Engineer: A glutamate on a beta strand sits in the middle of this site, on a YceI-like lipid/polyisoprenoid-binding protein from Maricaulaceae. The binder is a nanobody, numbered sequentially rather than by an antibody scheme.

The target: MLRTSLLALAGLALMAPTALAQDWTVDHDASSVAFETTVSGGAVTGAFDTWTAAITLDPADLENARIEASVTTASGSTGNRQMDDSMLSNAGLNPTDFETARFVSDDIRATDTGYEAHGILTIRGSDQPLVMPFTLDITDGRAVADSHFVIARTDFGIGGSSWGSAAAEIAMVLHIEADAAN

The starting binder: EVQLVESGGGLVQPGGSLRLSCAASGFDFEDYYMSWVRQAPGKGLEWVAVILVVFLSKDYVDSVKGRFTISRDNAKKSLYLQMNSLRAEDTAVYYCARRKLGHYRDIDGVDVRGQGTLVTVSS

Modelled complex:
């Protein structure tokens, strides 16, 4: 009797309306994964051409939001051959041993100015916690997100202390456009 | 609608100075690399300067280094170019330009530009 009543209540709870998870299909042509740094006091910027992002995000249901992004490390370029050679060397990103850099969220939160994705950033085999702030505009099933955040390359063993002319701080500059998948 | 509106051009003598301004609207200005590009009479477009978004780092074509300064005011959605020690070769229509992220020293990265403002450096 009591177990049957609990199953009936559980059955009713399973019939409660739930929102479908909101997945997004990234528009790579409109999106970029870029970075800024300073070498010998001069501006350096570049981008990664090959990357993926699996995004589940409904602003009304952040509890179920997930971001998993992967960047192909060998796809990075600055437009400067000497700098690209250093970035893609064993002392840099070391694509031979570390084919991808990865971010996986574990908690996504609303803030006064937008959102934060809390998670783990893995570069060169080193896991570091990251709070990735982002803005989000959703209009007619199209999302536009922008994120700026700073990492220390030395926390990931990139170039170590031997790259004295290159700043330890790397700013990531992300622009992501995506269409609702459902 | 994305709009960039340049102002501040004019006639100036060699060795003089001008300050160009660009008012931006219709996009989140603070998230984009911004550039000045120019077109001299009878020539193609030339990239002049860029300013980045996080560190606000700057870069310039060699011919203007030390004479021109790019700056931005994100609160006012405005881009500036201070041009000092002007030369006849600086005569051009100057365009405010929004860039795709990534490669920052080329014309191919420009995705939106304004109608331009004419700078004439002449005795």
């Amino acid at each position: 009797m009591l177990r049957t009543s609990l199953l009936a209540l559980a059955g009713l709870a399973l019939m409660a309306p739930t929102a479908l998870a909101q997945d997004w299909t990234v528009d790579h042509d409109a999106s970029s994964v870029a970075f800024e740094t300073t070498v010998s006091g001069g501006a350096v910027t570049g981008a990664f051409d090959t990357w993926t992002a699996a995004i589940t995000l409904d602003p009304a249901d952040l509890e179920n939001a997930r971001i998993e992004a992967s960047v192909t490390t060998a796809s990075g370029s600055t437009g400067n051959r000497q700098m690209d050679d250093s970035m893609l060397s064993n002392a840099g990103l070391n694509p031979t041993d570390f084919e991808t850099a990865r971010f996986v969220s574990d908690d996504i939160r609303a803030t006064d100015t937008g959102y934060e994705a809390h998670g783990i950033l893995t570069i060169r085999g080193s896991d570091q916690p990251l709070v990735m702030p982002f803005t989000l505009d959703i209009t007619d099933g199209r999302a536009v997100a922008d994120s700026h955040f700073v990492i220390a390359r030395t926390d990931f063993g990139i170039g170590g202390s031997s790259w004295g002319s290159a700043a330890a701080e790397i700013a990531m500059v992300l622009h992501i456009e995506a269409d609702a998948a459902n | 609608e994305v709009q960039l509106v340049e102002s501040g051009g004019g006639l100036v003598q060699p060795g003089g100075s001008l300050r160009l301004s660009c008012a931006a609207s219709g996009f989140d200005f603070e998230d984009y690399y911004m550039s000045w590009v120019r077109q001299a009479p009878g020539k193609g477009l030339e990239w002049v300067a860029v300013i980045l978004v996080v560190f606000l780092s700057k870069d310039y074509v060699d011919s203007v280094k030390g004479r021109f300064t790019i700056s931005r005011d994100n609160a006012k959605k405005s881009l500036y170019l201070q041009m000092n020690s002007l030369r006849a070769e600086d005569t051009a229509v100057y365009y405010c330009a929004r860039r795709k992220l990534g490669h920052y020293r080329d014309i191919d990265g420009v995705d939106v530009r304004g109608q331009g403002t004419l700078v004439t450096v002449s005795s």

What meets that glutamate?

Analyst: Target Glu36 hydrogen-bonds to the binder's CDR2 backbone at Val53, Val54 and Phe55, and to Tyr33 of CDR1. Every structure and binding effect we discuss is computed, not measured.

Engineer: In the first trial, do histidine in place of Tyr32 and valine in place of Tyr33 reduce the binder's affinity?

Analyst: Yes, predicted affinity falls. Tyr33 bonds to target Glu36 and rests against Thr45, while Tyr32 only grazes target His175. The variant has no reliable pose. Valine's side chain cannot make that hydrogen bond, but either edit could be responsible.

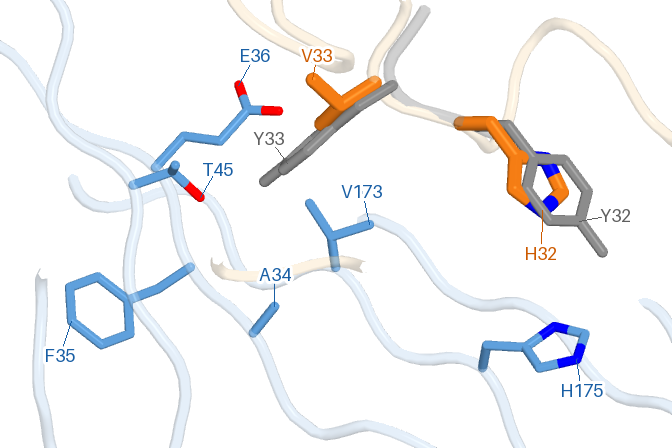
Valine in place of Tyr33 and histidine in place of Tyr32, with old side chains gray, new ones orange, and target residues, including Glu36, Thr45 and His175, blue. The close-ups each come from a single predicted structure, whose polar contacts are dashed; the text follows the consensus of the predictions, so the two can differ.

Engineer: With valine in place of Leu52 and arginine in place of Tyr104, does the binder hold on more tightly?

Analyst: Seemingly not; its modelled grip loosens. Both original residues lean on target Thr45. The shorter valine keeps only target Glu36, and arginine, in CDR3, bonds to the backbone of target Ala43 instead. Uncovering Thr45 may cost more than the new bonding repays.

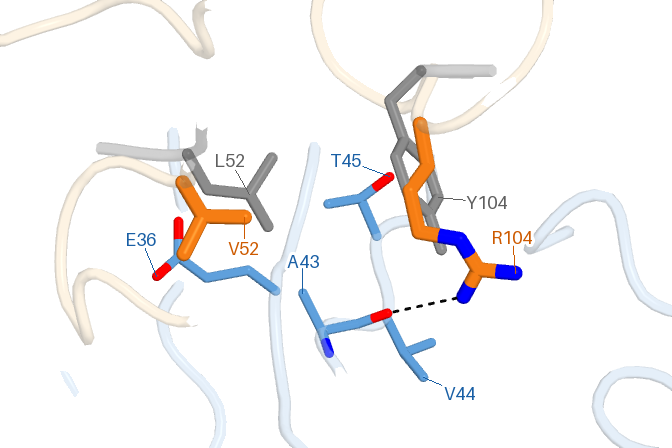
Arginine in place of Tyr104 and valine in place of Leu52, beside target Glu36, Ala43 and Thr45.

Engineer: Would you expect tyrosine in place of Phe55 to help the binder engage?

Analyst: No, predicted engagement seems unaffected. Phe55 touches target Glu36, Val150, Glu169, Ile170 and Ala171, whereas tyrosine retains only Ala171. The contacts don't explain why that loss is tolerated. Phenylalanine stays.

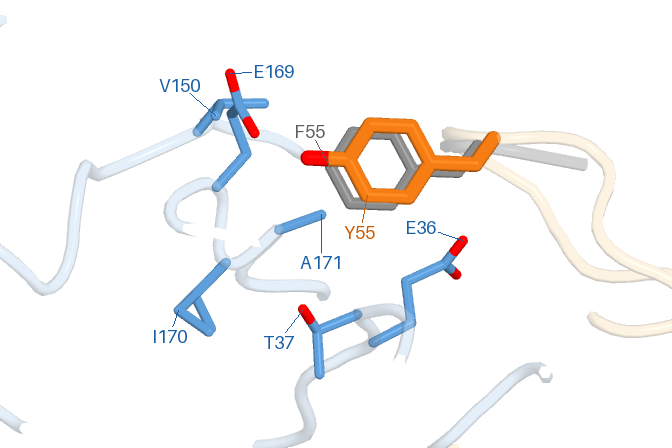
Tyrosine in place of Phe55, near target Glu36, Val150 and Ala171.

Engineer: Can you tell me whether asparagine in place of Ser57, with glutamate in place of Gly102, improves or worsens binding?

Analyst: It worsens predicted binding greatly. Ser57 lies against target Ala43, and Gly102 skims target Ala34 and Thr45 through Ala47. No dependable pose emerges afterward. There may be no room for a charged side chain at 102, though that edit isn't isolated.

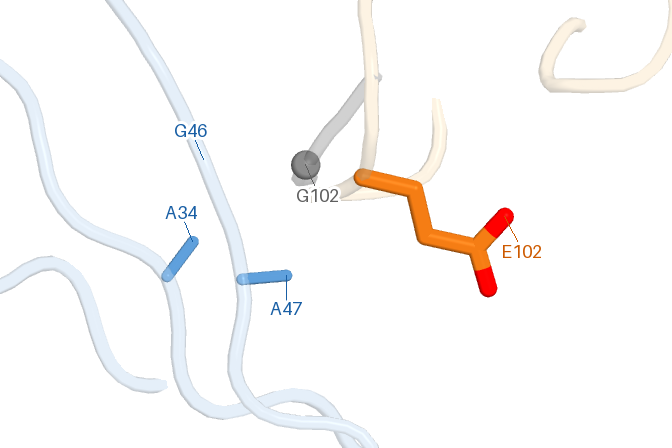
Glutamate in place of Gly102, near target Ala34, Gly46 and Ala47.

Engineer: Does the variant with alanine in place of Val53 bind more tightly than the running best?

Analyst: No; computed binding is far weaker. Val53 nestles against target His148 and Val173 while its backbone bonds to Glu36. The alanine variant cannot be placed with confidence. I infer that valine's two methyl groups fill space that helps seat the loop.

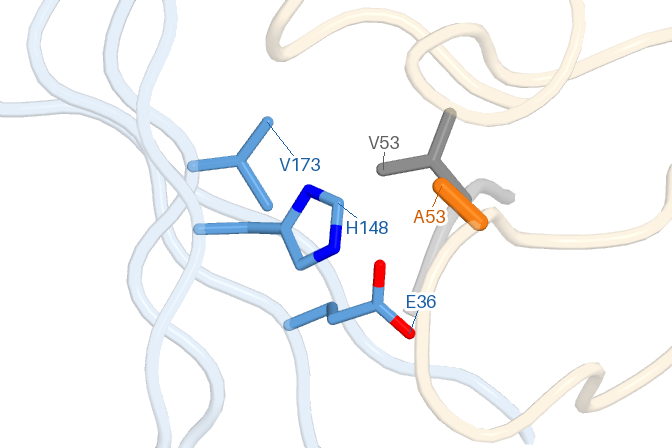
Alanine in place of Val53, with target Glu36, His148 and Val173.

Engineer: Good or bad for binding: threonine in place of Tyr33 and leucine in place of Phe55?

Analyst: Bad, by prediction. Threonine hardly reaches target Glu36, so tyrosine's hydrogen bond disappears. Leucine keeps its backbone bond to Glu36 and picks up target Thr37, but lets go of Val150, Glu169 and Ile170. Either loss could matter.

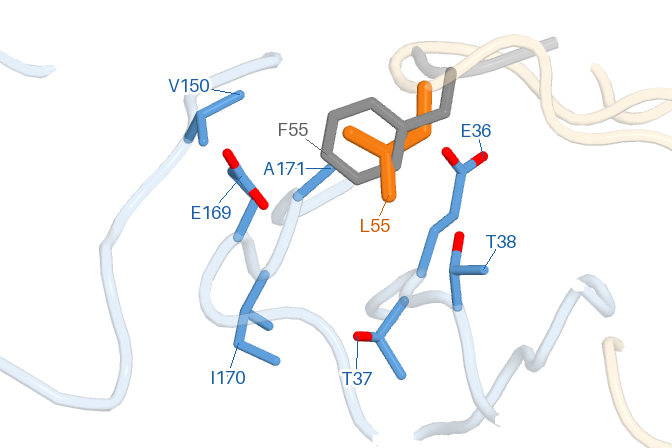
Leucine in place of Phe55, among target Glu36, Thr37, Val150 and Ala171.

Engineer: Does phenylalanine in place of Val53 reduce affinity?

Analyst: Yes, it sharply reduces predicted affinity. Valine's fit against target His148 and Val173 gives way to no credible pose. Since alanine also fares badly, this spot seems to select for size and shape beyond simple hydrophobicity.

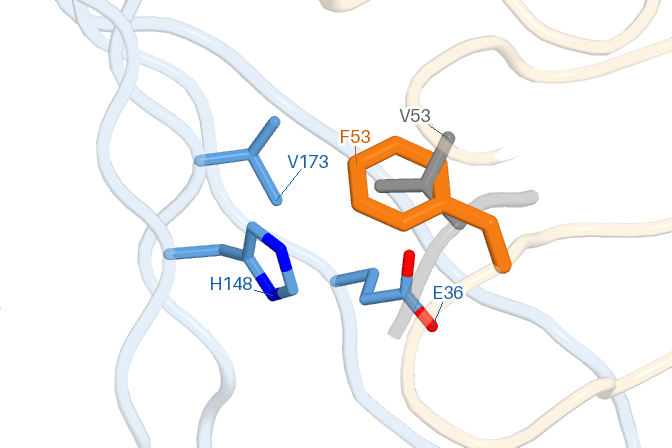
Phenylalanine in place of Val53, with target Glu36, His148 and Val173.

Engineer: With arginine in place of Ser57 and histidine in place of Tyr104, does the binder hold on more tightly?

Analyst: Seemingly not; its modelled grip stays similar. Arginine trades contact with target Ala43 for a hydrogen bond to Thr38. Histidine bonds to target Thr45, which tyrosine only touches. Meanwhile binder Phe55 loses its hold on Glu36, perhaps cancelling the gains. Neither edit is kept.

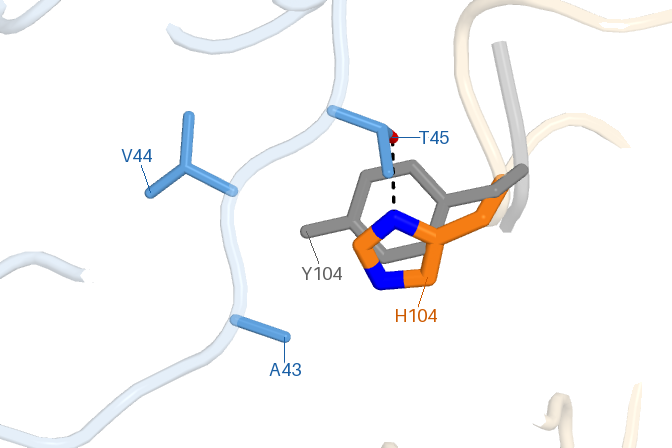
Histidine in place of Tyr104, beside target Ala43, Val44 and Thr45.

Engineer: Would you expect lysine in place of Phe55 to help engagement?

Analyst: No, it is expected to hinder engagement severely. Target Glu169 might look like a partner for lysine, but the original ring also covers nonpolar Val150, Ile170 and Ala171. Burying a charge there is probably costly, although there is no trustworthy pose to show it.

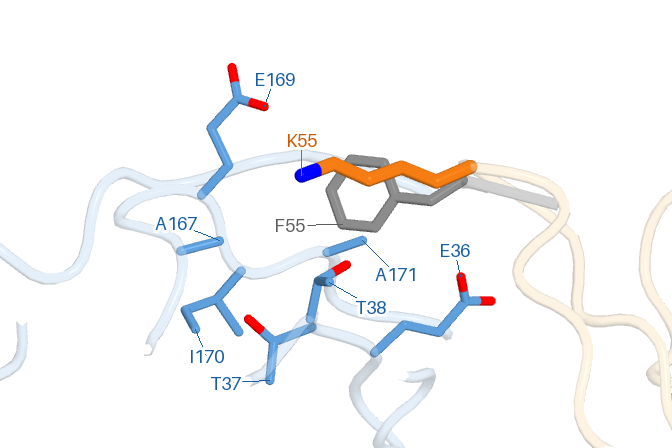
Lysine in place of Phe55, laid onto the earlier design's pose, near target Glu36, Glu169 and Ala171.

Engineer: Does phenylalanine in place of Leu56, with valine in place of Leu101, improve or worsen binding?

Analyst: It makes computed binding much worse. Leu56 has no lasting target contact, while Leu101 reaches target Val173. The variant's placement is uncertain, so I can't distinguish lost reach in CDR3 from a disturbed CDR2.

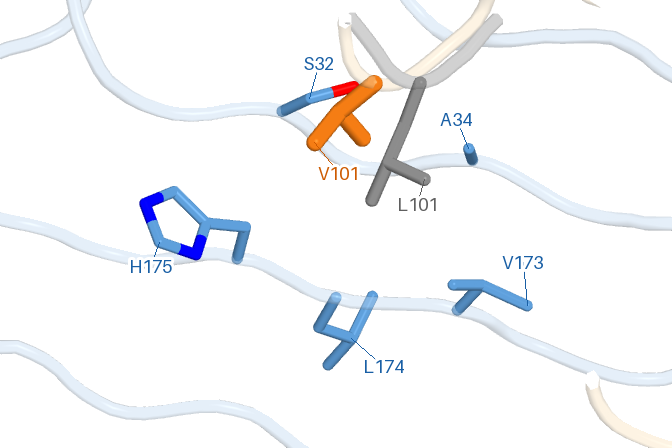
Valine in place of Leu101, near target Ser32, Ala34 and Val173.

Engineer: With leucine in place of Phe55 and isoleucine in place of Tyr104, is binding tighter than for the running best?

Analyst: No; predicted binding is weaker, and the starting design remains the running best. Isoleucine preserves contact with target Thr45 and adds Ala43, but leucine again gives up target Val150, Glu169 and Ile170. That suggests a ring suits position 55, though leucine never appears alone.

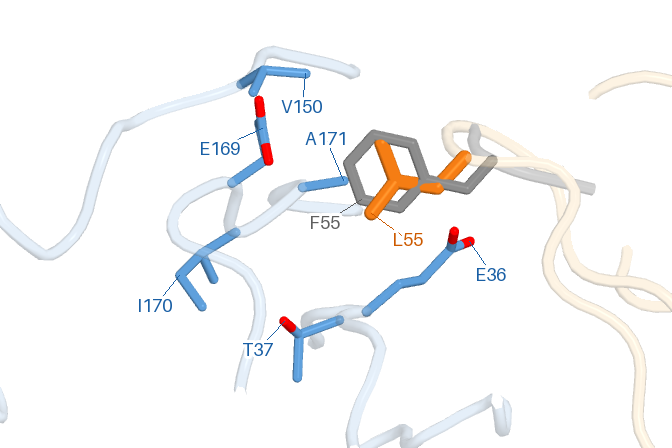
Leucine in place of Phe55, with target Thr37, Val150, Glu169 and Ile170.

Engineer: Good or bad for binding: asparagine in place of Asp31?

Analyst: Good, the prediction says, and this becomes the running best. Asp31, in CDR1, puts a negative charge next to target Asp146. Asparagine is similar in size but neutral, and bonds to Asp146 while keeping the hydrogen bond to target His148. Replacing repulsion with a donor likely explains the gain. Binder Leu101 also gains contact with target Ser32 and Ala34.

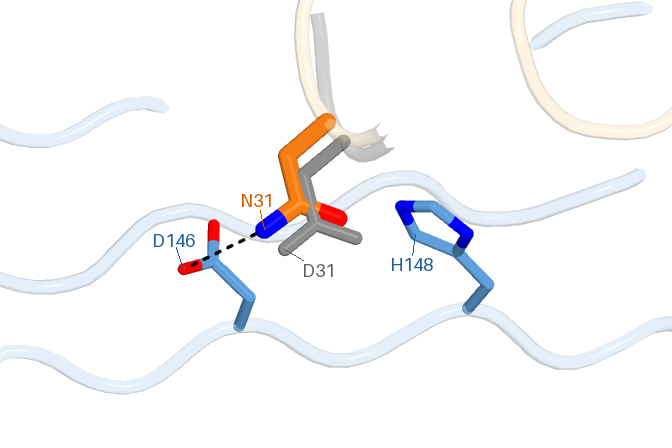
Asparagine in place of Asp31, beside target Asp146 and His148.

Engineer: On that design, do histidine in place of Leu101 and isoleucine in place of Val110 reduce affinity?

Analyst: No, they raise predicted affinity, and both carry forward. Leucine lies against target Ser32, Ala34 and Val173; histidine instead meets target His175, its polar ring supplying a hydrogen bond that leucine cannot. Position 110 makes no persistent contact either way, but could contribute indirectly. Binder Asn31 loses its bond to target His148.

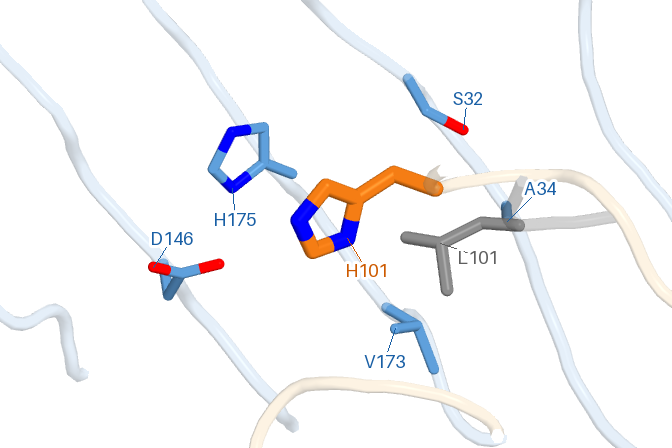
Histidine in place of Leu101, near target Ala34, Val173 and His175.

Engineer: With leucine in place of Tyr33 and glutamine in place of Arg99, does the binder hold on more tightly?

Analyst: Seemingly yes, far more tightly in the prediction, so both join the running best. Tyrosine's bond to target Glu36 goes, leucine settles on target Thr45, and the pose shifts. Binder Leu52 gains target Ala43 and Thr45, and Asn31 recovers its bond to His148, although Phe55 releases Glu36.

Leucine may offer nonpolar reach that the shorter valine and threonine lack, without tyrosine's bulk. But all three come with a second edit, and removing the charge at 99 in CDR3 could matter, even though neither residue there steadily touches the target.

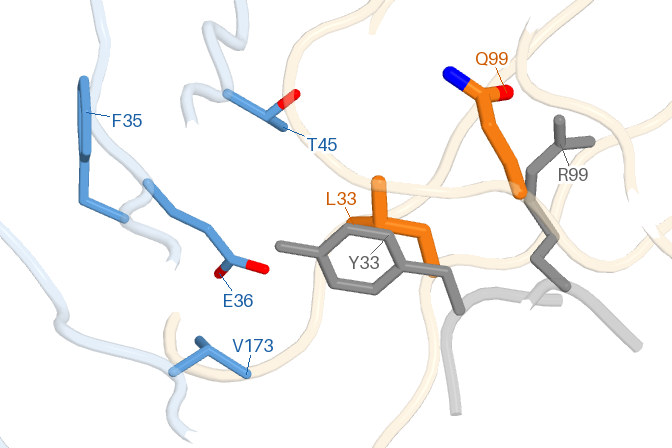
Leucine in place of Tyr33 and glutamine in place of Arg99, with target Glu36, Thr45 and Val173.

Engineer: Would you expect lysine in place of Val54 to help the binder engage?

Analyst: No, modelled engagement suffers badly, and valine stays. Val54 sits against target His148 and Ala171, with its backbone bonded to Glu36. Lysine leaves no convincing pose, plausibly because a long, charged chain fits poorly where a compact, nonpolar one lies.

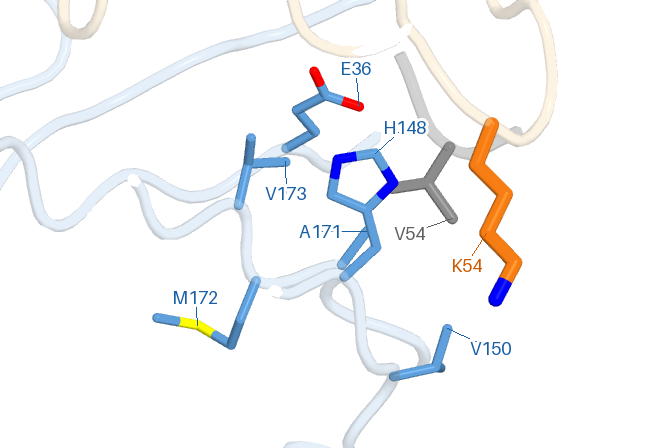
Lysine in place of Val54, laid onto the earlier design's pose, near target Glu36, His148 and Ala171.

Engineer: Which design is best overall?

Analyst: The one carrying Asn31, Leu33, Gln99, His101 and Ile110, which has a confidently modelled interface and is predicted to bind far better than the start.

Its sequence: EVQLVESGGGLVQPGGSLRLSCAASGFDFENYLMSWVRQAPGKGLEWVAVILVVFLSKDYVDSVKGRFTISRDNAKKSLYLQMNSLRAEDTAVYYCARQKHGHYRDIDGIDVRGQGTLVTVSS

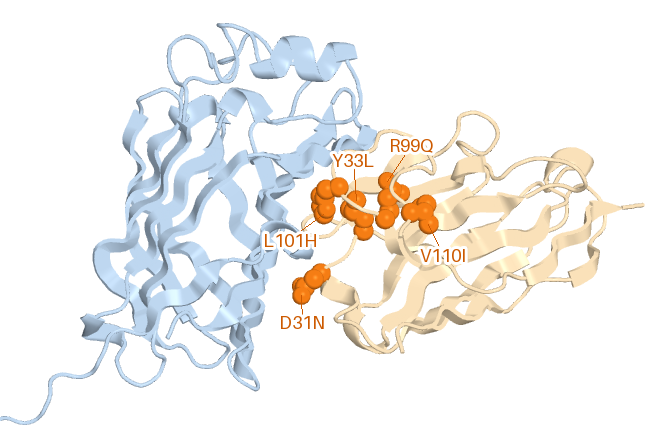
The whole final complex, with the target pale blue, the binder pale orange, and side chains that differ from the start as orange spheres.

Engineer: So what does this target want from a binder?

Analyst: The predictions favor compact valines at binder positions 53 and 54, their backbone bonded to target Glu36, and an aromatic ring at 55 over target Ala171. At 31 they favor a neutral hydrogen-bond donor facing target Asp146.

Less certainly, because the edits come in pairs, they favor leucines at 33 and 52 over target Thr45, histidine at 101 and glycine at 102. In the final pose, His101 bonds to target Glu36 rather than His175, and the Gly102 backbone bonds to target Thr45 and Gly79. Binder Tyr104 rests on target Gly79, Asn80 and Met83.

They argue against an acid facing Asp146, against shrinking Val53 to alanine or enlarging it to phenylalanine, and against lysine at 54 or 55, however inviting the target's nearby glutamates look.